# Fitting a minibinder to BrxF

How can a small helical protein match a surface that is greasy in one place, acidic in another and basic in a third? That is the problem posed by this site on BrxF, a P-loop-containing protein of the BREX-3 system from Planctomycetia. Its exposed hydrophobic side chains lie near acidic loops and a pair of arginines, so a binder must bury nonpolar surface while finding partners for charges of both signs.

Target sequence: MSAATKTTLSDAIAQVQRSFHRLVLVVGPTRSGKTPLLREVAEEQSCPILNVNLEFSQRMLDLPRTRRAMKAGTIFKELVAENRGDLLILDNLEVLFDPILQLDPLRLLKSVSRNQSLVASWNGAWQNGALNYAEPDHPEYRLYRNVDVMVVPVGQESTTSH

Starting design, an 81-residue minibinder: SRRRRRYRRIIRRFERRSARLIARATTAELRDRLMHEILDAKRAIRARIKNDSDGNDEDLTAELIGELTDVIYKLMKELAQ

Every structure and outcome here is an in silico prediction, drawn from a model's assessment of the interface rather than from measurement.

The binder's first helix lays arginines along the target's E94, D98 and the stretch from Y133 to E140. Its third helix covers the target's L54, L61, V95 and I100 and reaches R65 and R68. Each candidate makes one change to the parent, meaning the best design so far, and is compared with it.

## R13->K

The binder's R13, in the first helix, rests against the target's P139. What happens when lysine supplies the positive charge instead?

Result: The candidate is predicted to bind more weakly, and the change is dropped. K13 still rests on P139, so the contacts do not explain the loss.

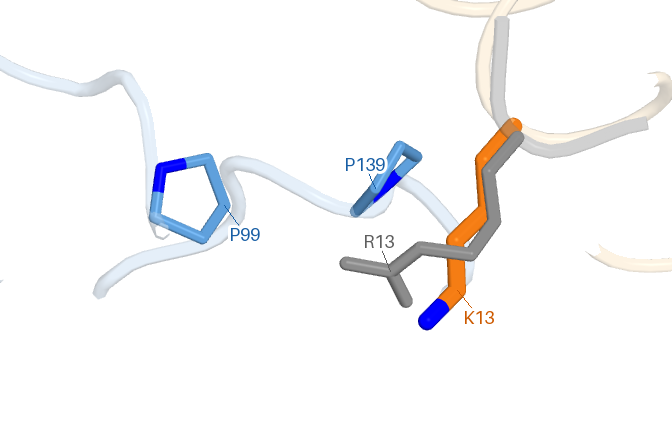
R13->K near the target's P99 and P139, with the old side chain in gray, the new one in orange and target residues in blue. Here and below, any dashes link polar atoms that lie close in one sampled model; the description keeps to bonds found in a majority of the models.

## R13->D

The same arginine on the target's P139 now becomes a short, acidic aspartate. How does reversing the charge affect the design?

Result: This candidate comes out ahead in the prediction and becomes the parent. D13 also lies against P139 and gains no new partner. Aspartate may ease repulsion within the binder's arginine-rich helix, which lysine could not do, but that is only an inference.

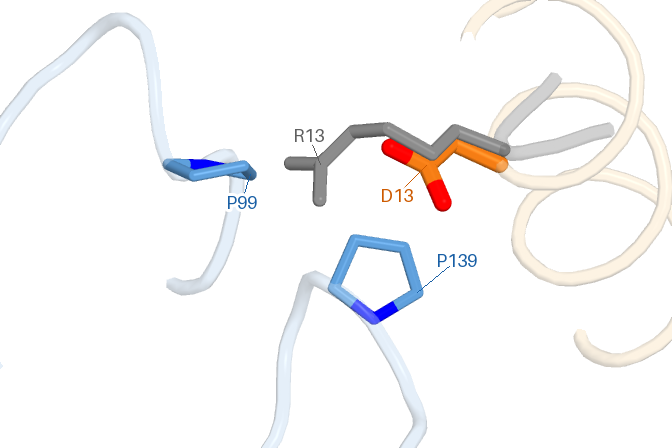
R13->D beside the target's P99 and P139.

## Y73->N

In the third helix, the binder's Y73 nestles among the target's S57, M60, L61, R68 and V95 and hydrogen-bonds to D98. What follows from putting a small amide in its place?

Result: The candidate is expected to be a far weaker binder, and Y73 stays. The model finds no placement it can trust, so new contacts cannot be read. Asparagine is probably too short and polar to fill this largely hydrophobic pocket while reaching D98.

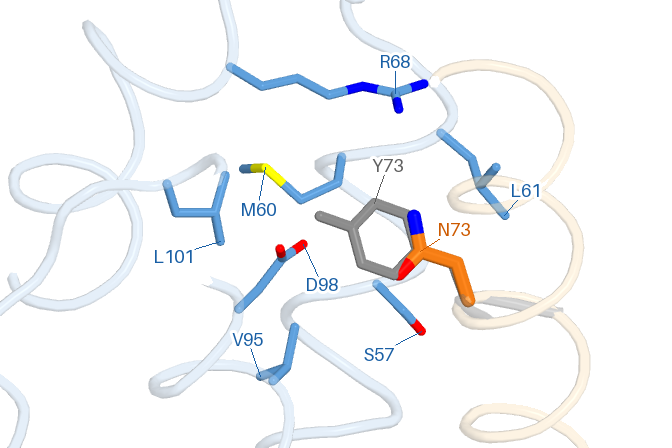
Y73->N laid onto the parent's pose, with the target's S57, M60, L61, R68, V95, D98 and L101.

## E67->D

The binder's E67, in the third helix, only grazes the target's R65. Does it matter if the acid is one carbon shorter?

Result: The candidate outperforms its parent in silico, and D67 is carried forward. It forms a salt bridge with the target's R65. The shorter, less flexible side chain likely holds its carboxylate where the arginine can meet it.

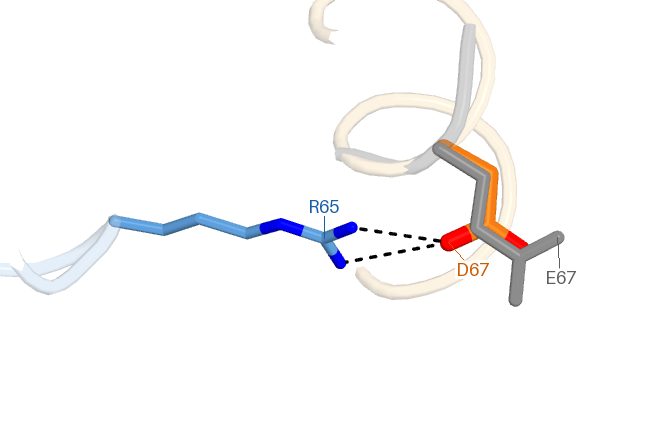
E67->D with the target's R65.

## R17->K

From the first helix, the binder's R17 makes salt bridges to the target's D98 and E140 and lies against P139 and E140. How does lysine compare here?

Result: It comes out behind in the prediction and is not kept. K17 retains the packing and the D98 bridge but loses the bridge to E140, perhaps because its compact charged tip spans less than arginine's. Nearby, the target's E135 switches from the binder's R16 to R20, while the binder's R20 and L21 slip off the target's Y133 and E94, respectively. The loss may therefore reflect this wider rearrangement.

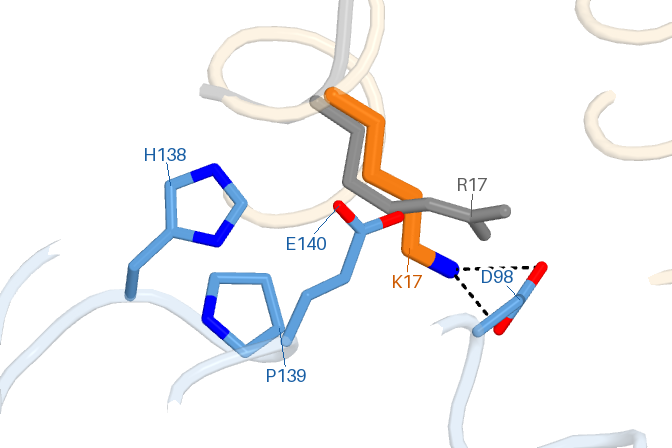
R17->K among the target's D98, H138, P139 and E140.

## K77->I

The binder's K77, late in the third helix, lies against the target's L54 and Q58. What does a branched, uncharged side chain do there?

Result: Tighter binding is predicted, and this candidate becomes the parent. I77 touches the target's S57 as well as L54 and Q58, although the binder's L21 loses contact with the target's E94. Isoleucine plausibly covers L54 well without bringing a charge to a nonpolar surface.

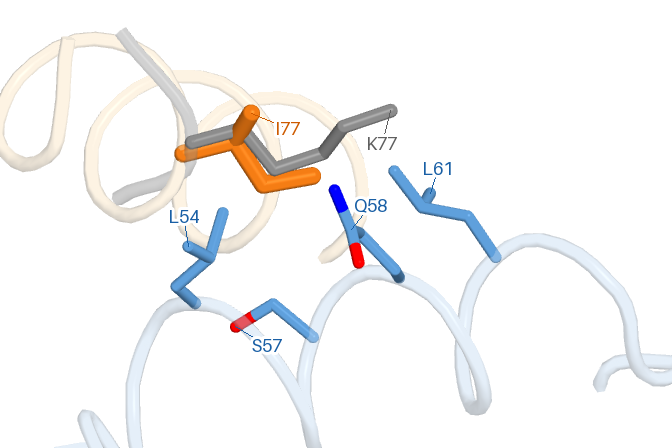
K77->I with the target's L54, S57, Q58 and L61.

## M76->N

The binder's neighboring M76 sits against the target's N53, E94 and V95. How does a shorter, polar residue fare in this mixed setting?

Result: The prediction is about level, so M76 remains. N76 leaves E94 and V95 but touches and hydrogen-bonds to the target's N53, and several contacts come and go elsewhere. The new bond may offset the lost packing.

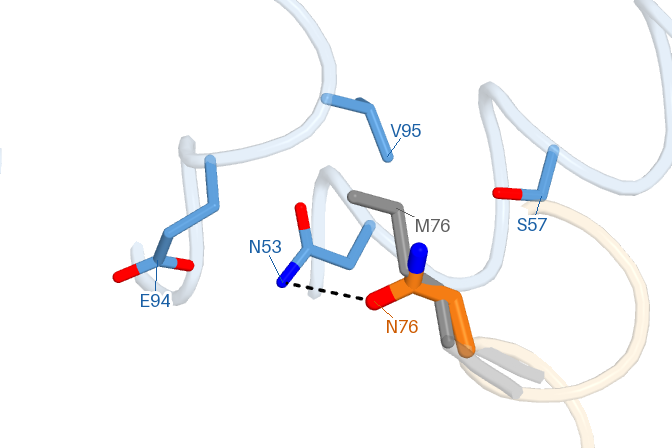
M76->N near the target's N53, S57, E94 and V95.

## R17->K alongside I77

The parent now carries I77, and its R17 still bridges the target's D98 and E140 while resting on P139. What does lysine do in this background?

Result: This time predicted binding is essentially unchanged, and the parent stands. K17 again keeps the D98 bridge and loses the one to E140. The binder's I65 and T69 also leave the target's I100, and Y73 loses its hydrogen bond to D98. The contacts do not explain why the outcomes differ, but they caution against treating the E140 bridge as essential.

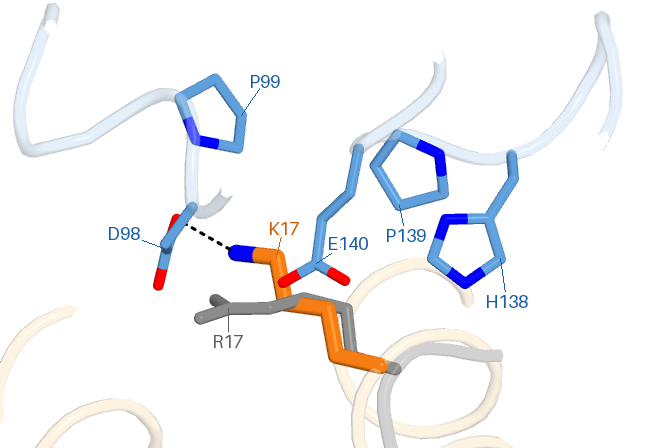
R17->K with the target's D98, P99, H138, P139 and E140.

## I65->T

The binder's I65, in the third helix, leans on the target's I100. What if it becomes the smaller, more polar threonine?

Result: Neither design comes out ahead in the prediction, and I65 is retained. T65 still meets I100, suggesting that threonine's methyl group provides enough nonpolar surface here.

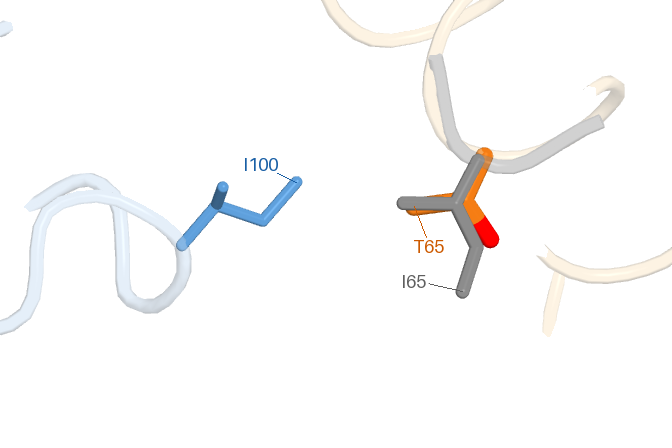
I65->T beside the target's I100.

## A80->G

Near the end of the third helix, the binder's A80 touches the target's L54. What is the effect of removing its methyl group?

Result: The candidate performs about equally in silico and is not adopted. G80 merely brushes the target's N51 and L54. The alanine contact seems to add little, and glycine may be easier to tolerate so near a helix end.

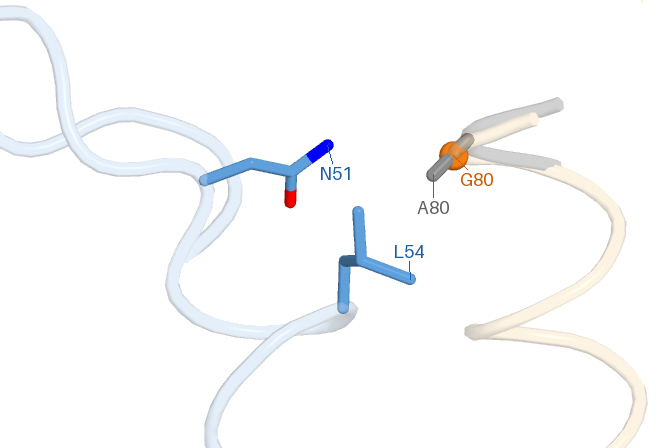
A80->G with the target's N51 and L54.

## M35->L

The binder's M35, in the second helix, has no lasting contact with the target. Does leucine there alter the picture?

Result: Predicted binding stays about the same, as does the parent. L35 also stays clear of the target, and this similar hydrophobic residue probably leaves the fold undisturbed.

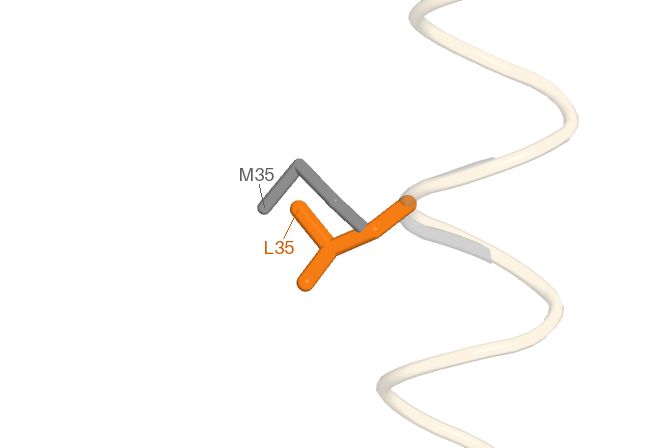
M35->L, with no target residue close enough to draw.

## R2->A

The binder's R2 lies at the start of the first helix, without a regular target partner. What comes of removing its charge?

Result: The candidate is expected to bind about as well as the parent, which is retained. A2 finds no partner either, so this charge appears to matter little.

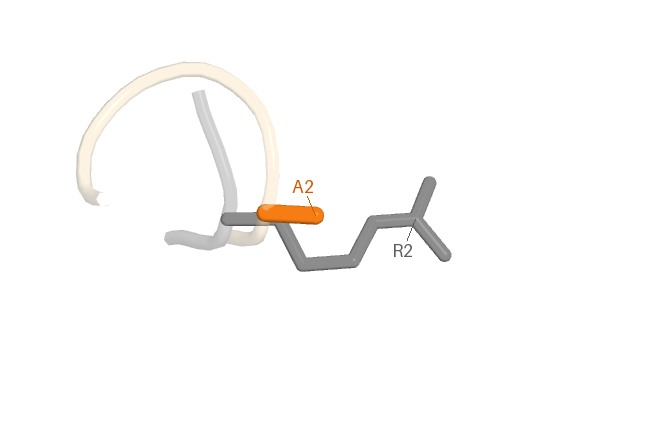
R2->A, with no target residue near enough to show.

## G66->K

The binder's G66, in the third helix, makes only glancing contact with the target's R65. How does a long, basic side chain behave there?

Result: The candidate underperforms in silico, and glycine stays. K66 presses against the target's R65, while the binder's T69 leaves the target's I100 and Y73 loses its hydrogen bond to D98. Those contacts also vanished without penalty in the second R17->K candidate, so crowding or repulsion beside R65 is the likelier cause.

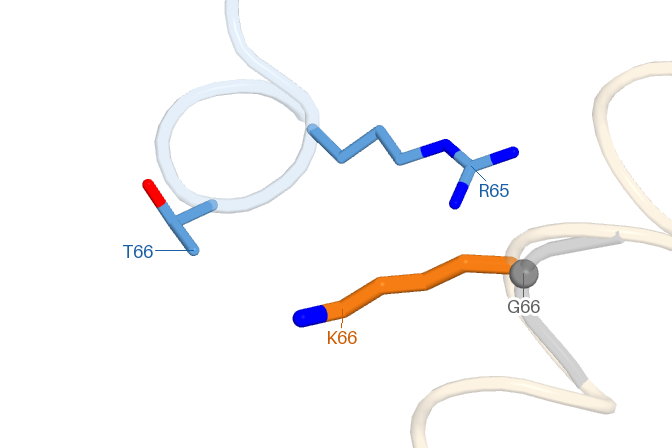
G66->K next to the target's R65 and T66.

## L34->I

The binder's L34, in the second helix, makes no consistent target contact. Does moving the branch in its side chain matter?

Result: The two designs are about even in the prediction, so L34 is kept. I34 likewise has no target partner. The binder's Y73 gains packing against the target's D98, and R16 loses its bridge to the target's E135, with no evident net effect.

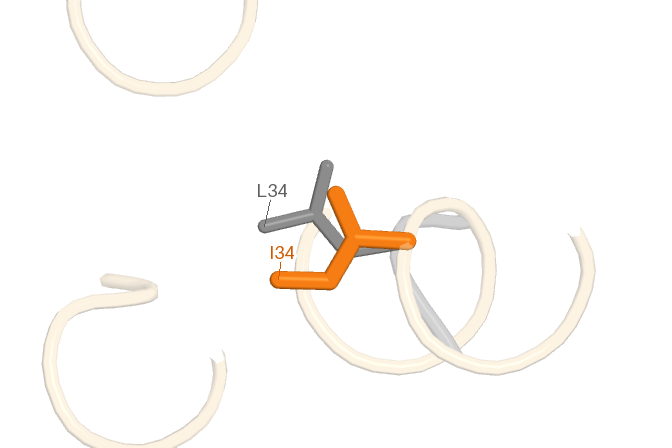
L34->I, with no target residue within drawing range.

## E63->D

The binder's E63, in the third helix, just skims the target's R65. What does shortening this acid do?

Result: No real difference in binding is predicted, and the change is set aside. D63 still only skims R65, and the binder's R16 loses its bridge to the target's E135. Unlike D67, this aspartate forms no salt bridge, suggesting that placement matters as much as charge.

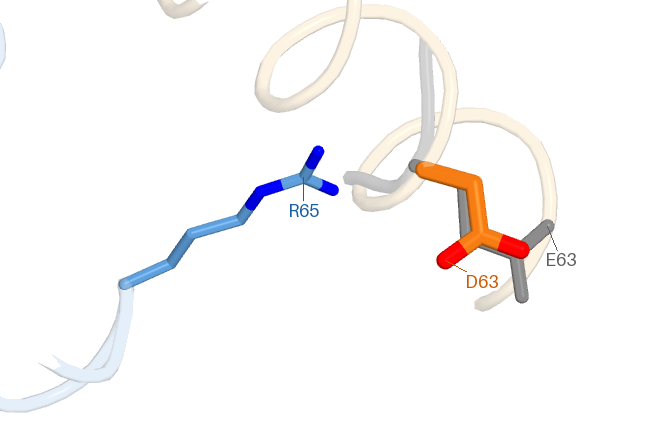
E63->D with the target's R65.

## R24->A

At the end of the first helix, the binder's R24 hydrogen-bonds to the target's N92 and forms a salt bridge with E94. What happens when it is cut back to alanine?

Result: The candidate holds level in silico, and the parent keeps R24. A24 loses both interactions and only grazes the target's T30, while the binder's A25 loses its backbone hydrogen bond to the target's R31. These polar bonds may gain little over the bonds the same groups can make with water.

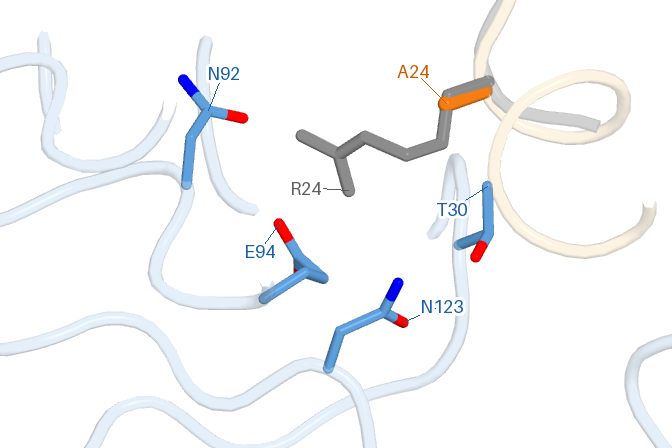
R24->A among the target's T30, N92, E94 and N123.

## The final design

The best design carries R13->D/E67->D/K77->I. It is predicted to bind far more tightly than the starting design, and its interface is modelled with confidence.

Final sequence: SRRRRRYRRIIRDFERRSARLIARATTAELRDRLMHEILDAKRAIRARIKNDSDGNDEDLTAELIGDLTDVIYKLMIELAQ

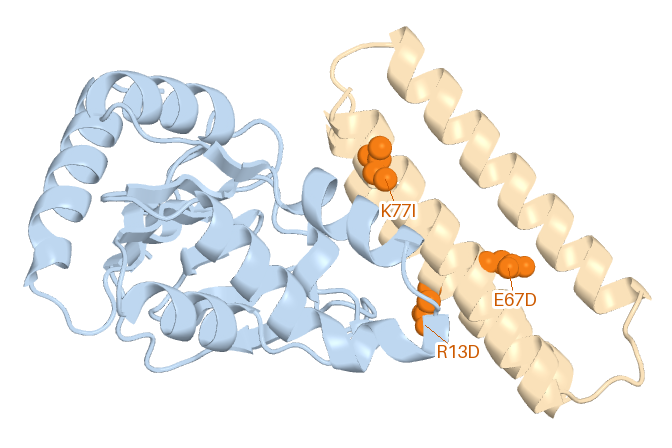
The final complex, with the target in pale blue, the binder in pale orange and side chains that differ from the start as orange spheres.

## What BrxF wants from a binder

The predictions favor an interface anchored on the binder's third helix. Tyrosine at 73 fills the pocket around the target's M60, L61 and V95 and bonds to D98, and shrinking it to asparagine is the clearest thing to avoid. Hydrophobic isoleucine at 77 suits the target's L54. Aspartate at 67 pairs with the target's R65, alongside the binder's D70, which bridges R65 and R68. A long, basic residue at neighboring position 66 is disfavored.

On the first helix, the binder's R16, R17 and R20 engage the target's acidic loops, although only R17 was varied. Arginine is the safer choice there, since lysine never does better in silico. More positive charge is not always preferred, however: position 13 favors aspartate over either basic residue.

Binder positions 2, 24, 34, 35, 63, 65, 76 and 80 each tolerate the single change tried. The predictions thus favor preserving the tyrosine anchor, its nonpolar neighbor at 77 and well-placed acids facing the target's arginines, with more freedom elsewhere.